The target was the sugar phosphatase YfbT from Microbacterium.

Target sequence: MPKLSHVRSGDSWEFRQAGLLFDCDGVLVDSVLAAAPAWDAWARRHAPSFDFLRDAPHGKRPSEVVGGLVGREAAEEATAELIALEIEAAVHTREIVGASRLVGALPRDLWAVVTSSNRAVALARLRSSGVPLPPTLVAAEDVSRGKPEPDPYVLGAYLLARSAEDCIVFEDSVPGIRSARAAGAGFVVGVGPGSAAGDPDLVVPDLGCVRWRAGALVVEATGAPG

Starting nanobody, numbered sequentially along its chain: DVQLVESGGGLVQAGGSLRVSCAASGRTSSIKTMGWFRQAPGKEREFVAAIIWEIGVTYYADSVKGRFTISRDSAKNTVYLQMNSLKPEDTAVYYCAASLEVLAGLDLTAGRFDYWGQGTQVTVSS

Predicted structure:
Amino acid sequence: MPKLSHVRSGDSWEFRQAGLLFDCDGVLVDSVLAAAPAWDAWARRHAPSFDFLRDAPHGKRPSEVVGGLVGREAAEEATAELIALEIEAAVHTREIVGASRLVGALPRDLWAVVTSSNRAVALARLRSSGVPLPPTLVAAEDVSRGKPEPDPYVLGAYLLARSAEDCIVFEDSVPGIRSARAAGAGFVVGVGPGSAAGDPDLVVPDLGCVRWRAGALVVEATGAPG
Amino acid sequence: DVQLVESGGGLVQAGGSLRVSCAASGRTSSIKTMGWFRQAPGKEREFVAAIIWEIGVTYYADSVKGRFTISRDSAKNTVYLQMNSLKPEDTAVYYCAASLEVLAGLDLTAGRFDYWGQGTQVTVSS
Repeated sequence: MPKLSHVRSGDSWEFRQAGLLFDCDGVLVDSVLAAAPAWDAWARRHAPSFDFLRDAPHGKRPSEVVGGLVGREAAEEATAELIALEIEAAVHTREIVGASRLVGALPRDLWAVVTSSNRAVALARLRSSGVPLPPTLVAAEDVSRGKPEPDPYVLGAYLLARSAEDCIVFEDSVPGIRSARAAGAGFVVGVGPGSAAGDPDLVVPDLGCVRWRAGALVVEATGAPG
Repeated sequence: DVQLVESGGGLVQAGGSLRVSCAASGRTSSIKTMGWFRQAPGKEREFVAAIIWEIGVTYYADSVKGRFTISRDSAKNTVYLQMNSLKPEDTAVYYCAASLEVLAGLDLTAGRFDYWGQGTQVTVSS
């Protein structure tokens, strides 16, 4: 059973004192149209057999994926080239349904973004999609160990002056859900049907069913991970 | 006031291991981040490793990642640096440092640390 205190009524969950930790790509922004052309252009020069749609780096940091493709000695320069391409392509990023409405309503001290993306890429994607910039951002550069290690979510919770057990994590990826679990997250909401593979506490299609009302986070969903 | 005392330095052959320690005393409850820096002759002091005290999240310079491990013993107010696979270029004075702020990522620079130890010499012979 999830550890975080909540009130459940049918298909509705209500949480009143939780910190909120959001992944970015696949949770707040839909970055596939931005990421695919950047990675495929990068791959033509550096890793011709890589195809983004087939091989996408689900929840892992770009430097880790690049390092596996080009070797550790070439990874720094190759990652810098990829980051530049991702920033250029960020104009194609779209909001995940409900994201701006939800985070725009949240108290600033209650939420953070925890992403495997580099800081500049994450900021470019949030700006281009129109999602409000987070008051607290944990990016690839902010941890020595990325998802699935607990470090990103442990740090994110700490920056909200909470332990992870007092936080809800919103994630779309298996490494991200594993990271949240390893951090001791109080509740894990999977966003999108692919998140079911990570065995979250609840699966939602997007953030359209998530609201901030009267000091509580309200999730209206089908109830079971999917 | 916080005092930091390093110990455990010495001479070791390349490929060997060494563990250095830093004991904190005084107003240690204020410490949020502890870390290690090093300074080789003729070079500037450089970041080696750090740990956010309360949550145990760790950071490493690229040059030591995979070879060095920082850890803490909260009961003893002590931070450790386990140095494996040592190379001659690891030769330096190793300084323990403490910050009253939570420091992460790119904020781990010498100017952000409030308290420093006297240093312990580590010499790696070829």

Every structure and binding outcome here came from computation, and none was measured in an experiment.

## Design 1: position 102

The first mutation, p.Val102Tyr, was predicted to impair binding severely. In the starting nanobody, our first template, Val102 of CDR3 rested against the target's helical residue Tyr158. With tyrosine in its place, the complex could not be modelled reliably, so there were no new contacts to inspect. A plausible reading was that a spot suited to a compact, branched side chain had too little room for an aromatic ring.

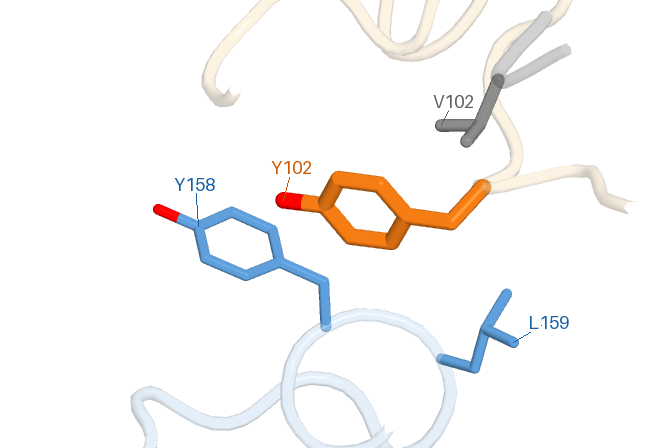
The p.Val102Tyr mutation beside target Tyr158 and Leu159, with the old side chain in gray, the new one in orange and target residues in blue. Throughout, dashed lines are the polar contacts of just the one model drawn; the text goes by what most predictions agree on, which may be fewer bonds.

## Design 2: positions 32 and 59

The pair p.Lys32Tyr/p.Tyr59Asp was expected to reduce affinity sharply. Lys32, in CDR1, had only grazed the target's Tyr158. Tyr59, in CDR2, had done much more, hydrogen bonding to the backbone of target Asp142 and packing against Asp142 and Val143. The variant gave no trustworthy pose. Aspartate would remove the ring and bring a negative charge near an acidic residue, which made it the likelier culprit, although the two mutations were never separated.

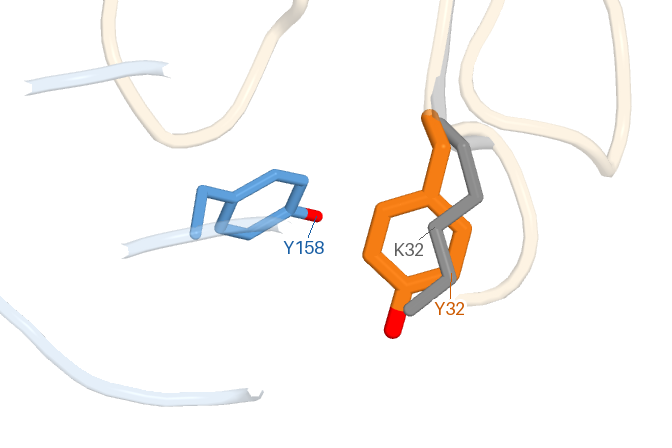
The p.Lys32Tyr mutation near target Tyr158, with the variant laid onto the template's pose.

## Design 3: positions 52 and 58

With p.Ile52Met/p.Thr58Asn, both in CDR2, the nanobody was predicted to bind far worse. Ile52 had packed against the target's Tyr158, while Thr58 had lightly brushed target Ser144 and Asp151. Again the binding arrangement was uncertain. Flexible methionine may have supported the target's ring less well than branched isoleucine, but the asparagine could also have contributed.

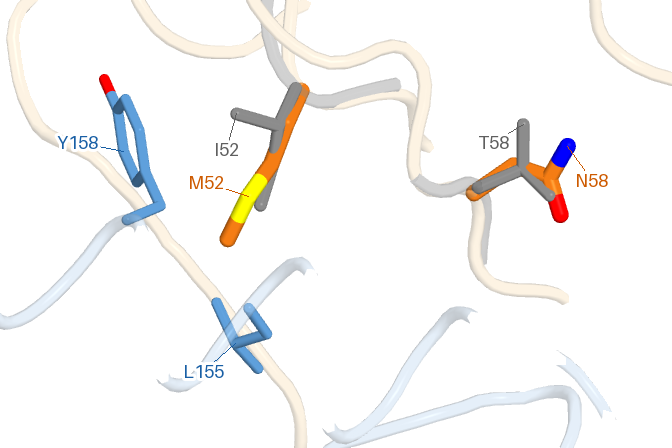
The p.Ile52Met/p.Thr58Asn mutations, shown with target Leu155 and Tyr158.

## Design 4: position 104

In CDR3, p.Ala104Thr was predicted to improve binding. Alanine had scarcely reached the target's Asp142 and Leu155, whereas threonine packed against both and hydrogen bonded to Asp142. Its hydroxyl and methyl groups seemed well matched to a place where an acidic side chain lay beside a hydrophobic one. This design became the template.

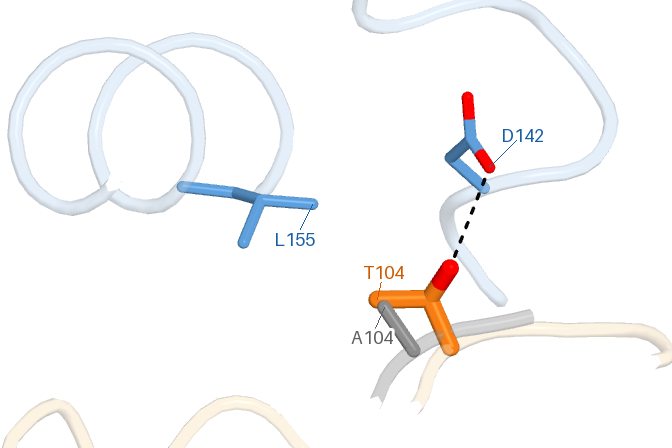
The p.Ala104Thr mutation with target Asp142 and Leu155.

## Design 5: position 104 again

Next came p.Thr104Ser, which was predicted to destabilize the complex greatly. Threonine's hydrogen bond to target Asp142 and its packing on Asp142 and Leu155 gave way to a model with no dependable pose. Serine retains a hydroxyl, so that group alone was evidently insufficient. Lost methyl packing could not be the whole story either, because alanine had supported a bound pose. Perhaps this position needed some nonpolar character, which both alanine and threonine supplied.

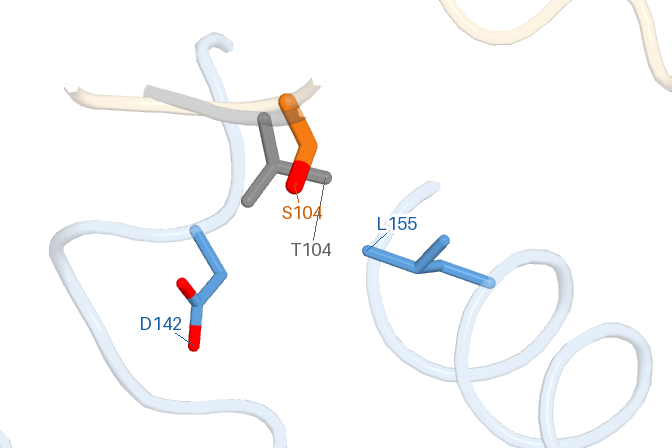
The p.Thr104Ser mutation with target Asp142 and Leu155.

## Design 6: position 105

A large drop in affinity was expected from p.Gly105Leu. Gly105, in CDR3, had made only glancing contact with the target's Glu141 and Asp142, and the leucine variant could not be placed with confidence. Glycine takes little space and permits backbone angles that other residues resist. Either property might have mattered where the loop passed this acidic patch.

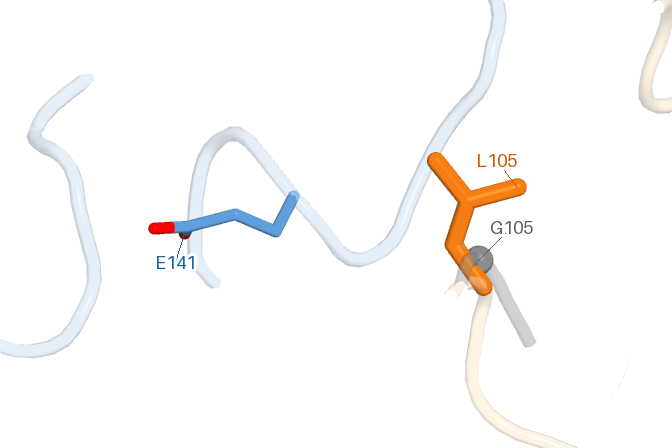
The p.Gly105Leu mutation beside target Glu141.

## Design 7: positions 105 and 106

The double mutation p.Gly105Lys/p.Leu106Lys was predicted to diminish binding drastically. In the template's CDR3, Gly105 had skimmed target Glu141 and Asp142, and Leu106 had skimmed Glu141. Lysines might seem natural partners for those acids, yet no convincing pose emerged. The result fitted a need for glycine at position 105, though it could not tell us what Lys106 would have done alone.

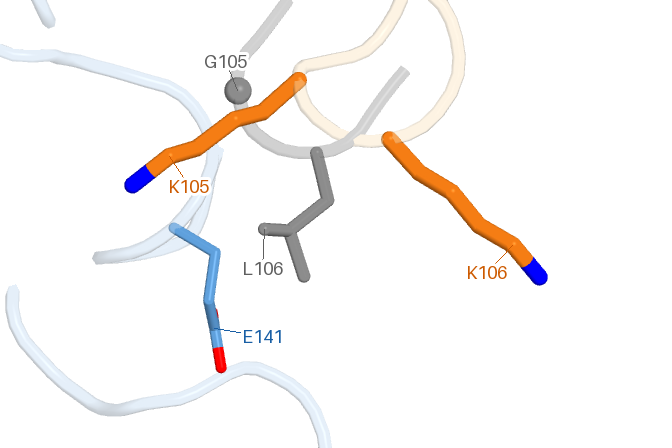
The p.Gly105Lys/p.Leu106Lys mutations near target Glu141, with the variant laid onto the template's pose.

## Design 8: position 55

The design carrying p.Ile55Lys was predicted to bind much worse. Ile55, in CDR2, had nestled against Val154, Leu155 and Tyr158, a hydrophobic face of a target helix. With lysine, the model no longer settled on a clear arrangement. Burying a charge against such a surface costs favorable interactions with water, and that probably added to the loss of isoleucine's fit.

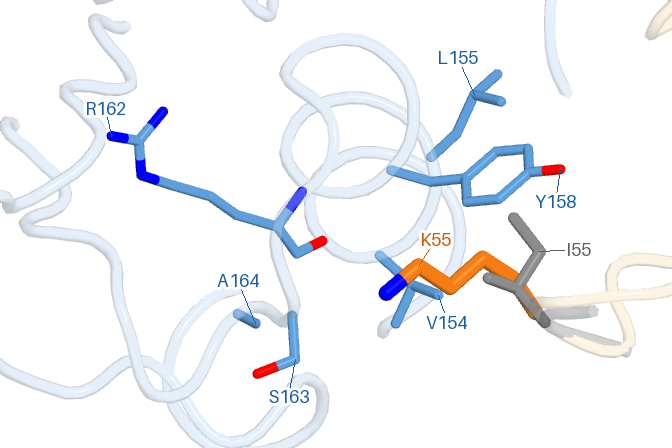
The p.Ile55Lys mutation laid onto the template's pose, with target Val154, Leu155, Tyr158, Arg162, Ser163 and Ala164.

## Design 9: positions 58 and 109

Together, p.Thr58Val/p.Thr109Ile were expected to reduce affinity. At position 58 in CDR2, valine only brushed the target's Ser144, just as threonine had. At position 109 in CDR3, neither residue made lasting contact with the target. The contacts therefore did not explain the decline, and the template kept both threonines.

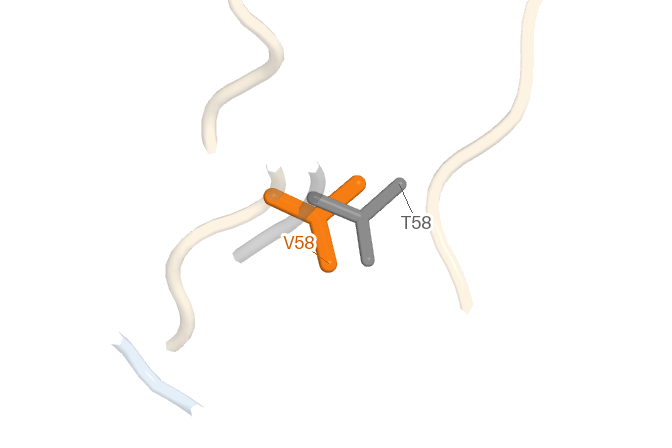
The p.Thr58Val mutation, with no target residue close enough to be drawn.

## Design 10: positions 57 and 58

The CDR2 combination p.Val57Met/p.Thr58Val was predicted to boost binding. Val57 had packed on target Asp151 and Val154, and the longer methionine kept those contacts while also reaching Leu155. Position 58 went from a faint touch on target Ser144 to a hydrogen bond with it, made through the nanobody's backbone. Elsewhere, the nanobody's Val102 gained packing against target Leu159.

Fuller coverage of the hydrophobic helix face by methionine was an attractive explanation, especially as Val58 had formed no such bond in the previous design. Neither mutation was tested alone, however. Both were carried into the new template.

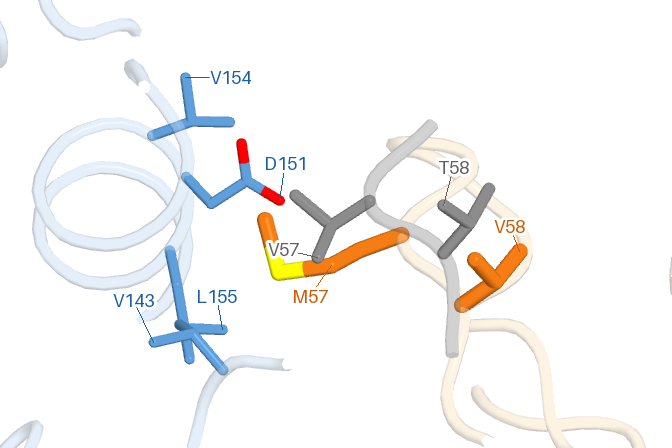
The p.Val57Met/p.Thr58Val mutations with target Val143, Asp151, Val154 and Leu155.

## Design 11: position 100

On its own, p.Leu100Ile was predicted to leave binding essentially unchanged. Neither leucine nor isoleucine at this CDR3 position engaged the target steadily. Exchanging similar hydrophobic side chains away from the contact surface apparently mattered little, and the template stayed as it was.

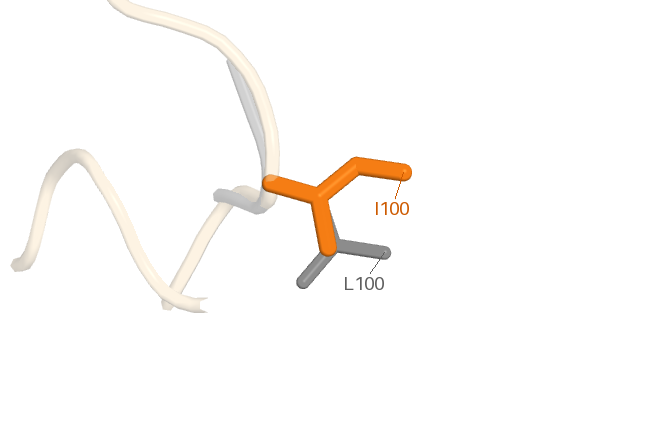
The p.Leu100Ile mutation, with no target residue near enough to appear.

## Design 12: positions 100 and 110

For p.Leu100Ile/p.Ala110Val, the expected affinity was about the same as the template's. Both CDR3 positions lacked persistent target contacts before and after the change. The extra bulk of valine seemed to be tolerated but found no partner, and this pair was not adopted.

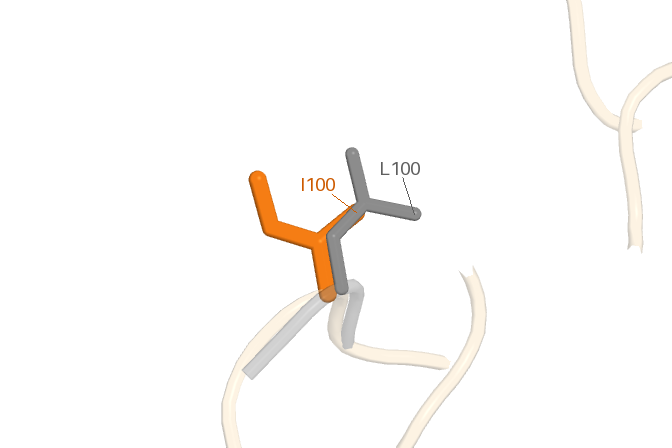
The p.Leu100Ile mutation in this design, with no target residue within drawing range.

## Design 13: positions 100 and 106

The pairing p.Leu100Ile/p.Leu106Glu was expected to enhance affinity. Position 100 remained out of steady contact, and where Leu106 had grazed target Glu141, glutamate made no consistent contact at all. The nanobody also lost the backbone hydrogen bond from Val58 to target Ser144, and the packing of Thr104 on target Leu155.

Since p.Leu100Ile had been neutral alone, the gain pointed to Glu106, at least alongside Ile100. The contacts did not account for it. Glutamate may simply have suited a water-exposed part of CDR3 better than leucine, but that was conjecture. Both mutations entered the template.

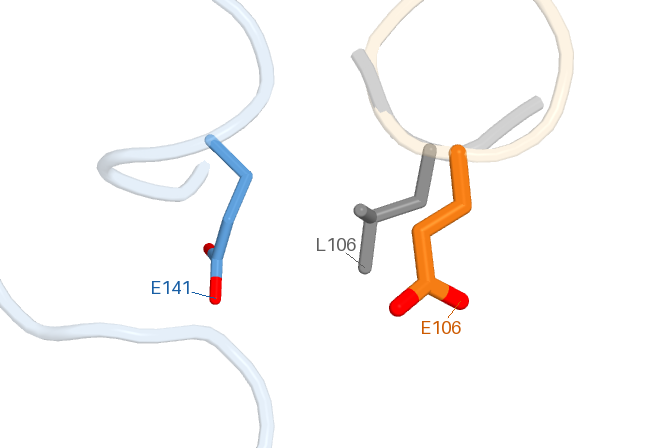
The p.Leu106Glu mutation and target Glu141.

## Design 14: positions 52 and 105

Introducing p.Ile52Tyr/p.Gly105Leu was predicted to destabilize the complex markedly. In CDR2, Tyr52 kept isoleucine's contact with target Tyr158 and added Leu155. In CDR3, Leu105 packed on target Asp142, where glycine had merely skirted Glu141 and Asp142. Meanwhile the nanobody's Tyr59 lost its hydrogen bond to the Asp142 backbone and its packing on Asp142 and Val143.

The larger side chains seemed to have won local contacts at the expense of an existing anchor. Leu105 had already been unfavorable alone in an earlier template, so the effect of Tyr52 remained unclear.

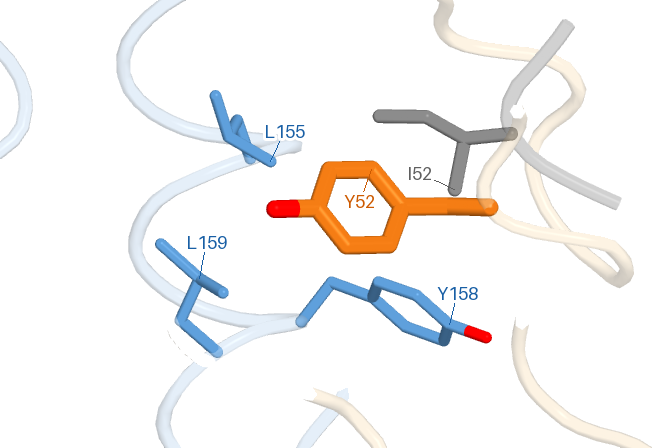
The p.Ile52Tyr mutation with target Leu155, Tyr158 and Leu159.

## Design 15: positions 57 and 104

With p.Met57Tyr/p.Thr104Tyr, binding was predicted to be heavily impaired. In CDR2, Tyr57 hydrogen bonded to target Ser144, including its backbone, and to Asp151. It still packed on Asp151 but gave up methionine's contacts with Val154 and Leu155. In CDR3, Tyr104 traded threonine's hydrogen bond to target Asp142 for one to the backbone of Leu137, and extended its packing from Asp142 to Leu155 and Leu159. The nanobody's Tyr59 also lost its packing on target Val143.

The new hydrogen bonds apparently did not repay the disturbed fit, though the blame could not be divided between the two rings. The template was retained.

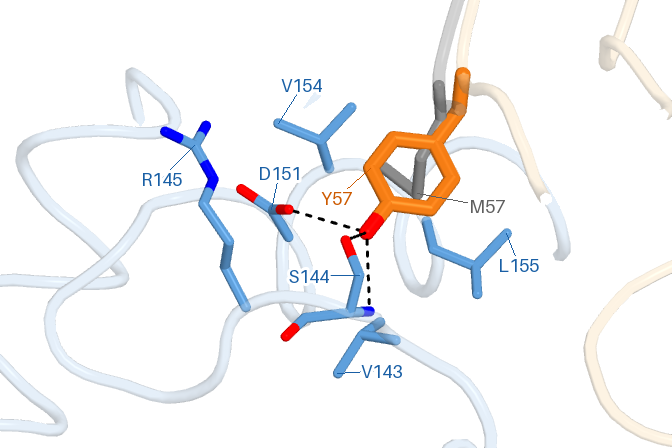
The p.Met57Tyr mutation with target Val143, Ser144, Arg145, Asp151, Val154 and Leu155.

## The resulting nanobody and its target

The best overall was design 13, carrying p.Val57Met/p.Thr58Val/p.Leu100Ile/p.Ala104Thr/p.Leu106Glu. It was predicted to bind far better than the starting nanobody, with a confidently modelled interface.

Final sequence: DVQLVESGGGLVQAGGSLRVSCAASGRTSSIKTMGWFRQAPGKEREFVAAIIWEIGMVYYADSVKGRFTISRDSAKNTVYLQMNSLKPEDTAVYYCAASIEVLTGEDLTAGRFDYWGQGTQVTVSS

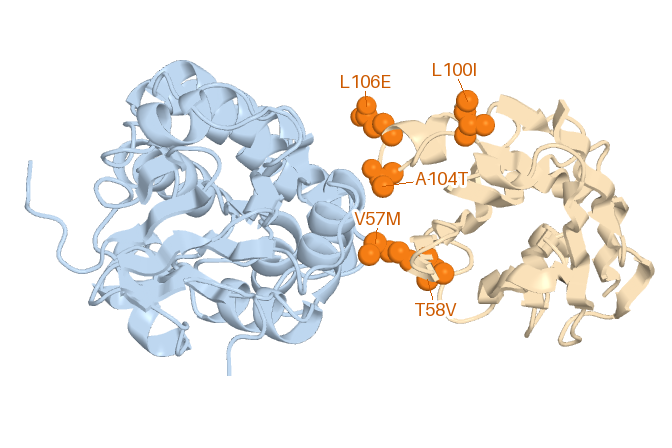
The whole final complex, with the target in pale blue, the nanobody in pale orange and side chains that differ from the start as orange spheres.

The predictions favored covering the target's helical face with aliphatic side chains: Ile52 on Tyr158, Ile55 on Val154, Leu155 and Tyr158, Met57 on Asp151, Val154 and Leu155, and a compact Val102 on Tyr158 and Leu159. The nanobody's Glu54, which was never varied, also packed against and hydrogen bonded to target Tyr158.

Around the target's Asp142, they favored neutral hydrogen bonding side chains that could also pack. The nanobody's Tyr59 bonded to the Asp142 backbone and lay against Val143, while Thr104 bonded to and packed on Asp142. Next along CDR3, the preferred residues were glycine at 105 and, for reasons the contacts left open, glutamate at 106.

The changes to avoid, on these predictions, were lysine at 55, tyrosine at 102, serine at 104 and leucine at 105. Combinations that replaced Ile52 or Tyr59, put lysines opposite the acidic patch, or put rings at 57 and 104 also fared badly. Added contacts did not make up for disturbing those that already held the interface together.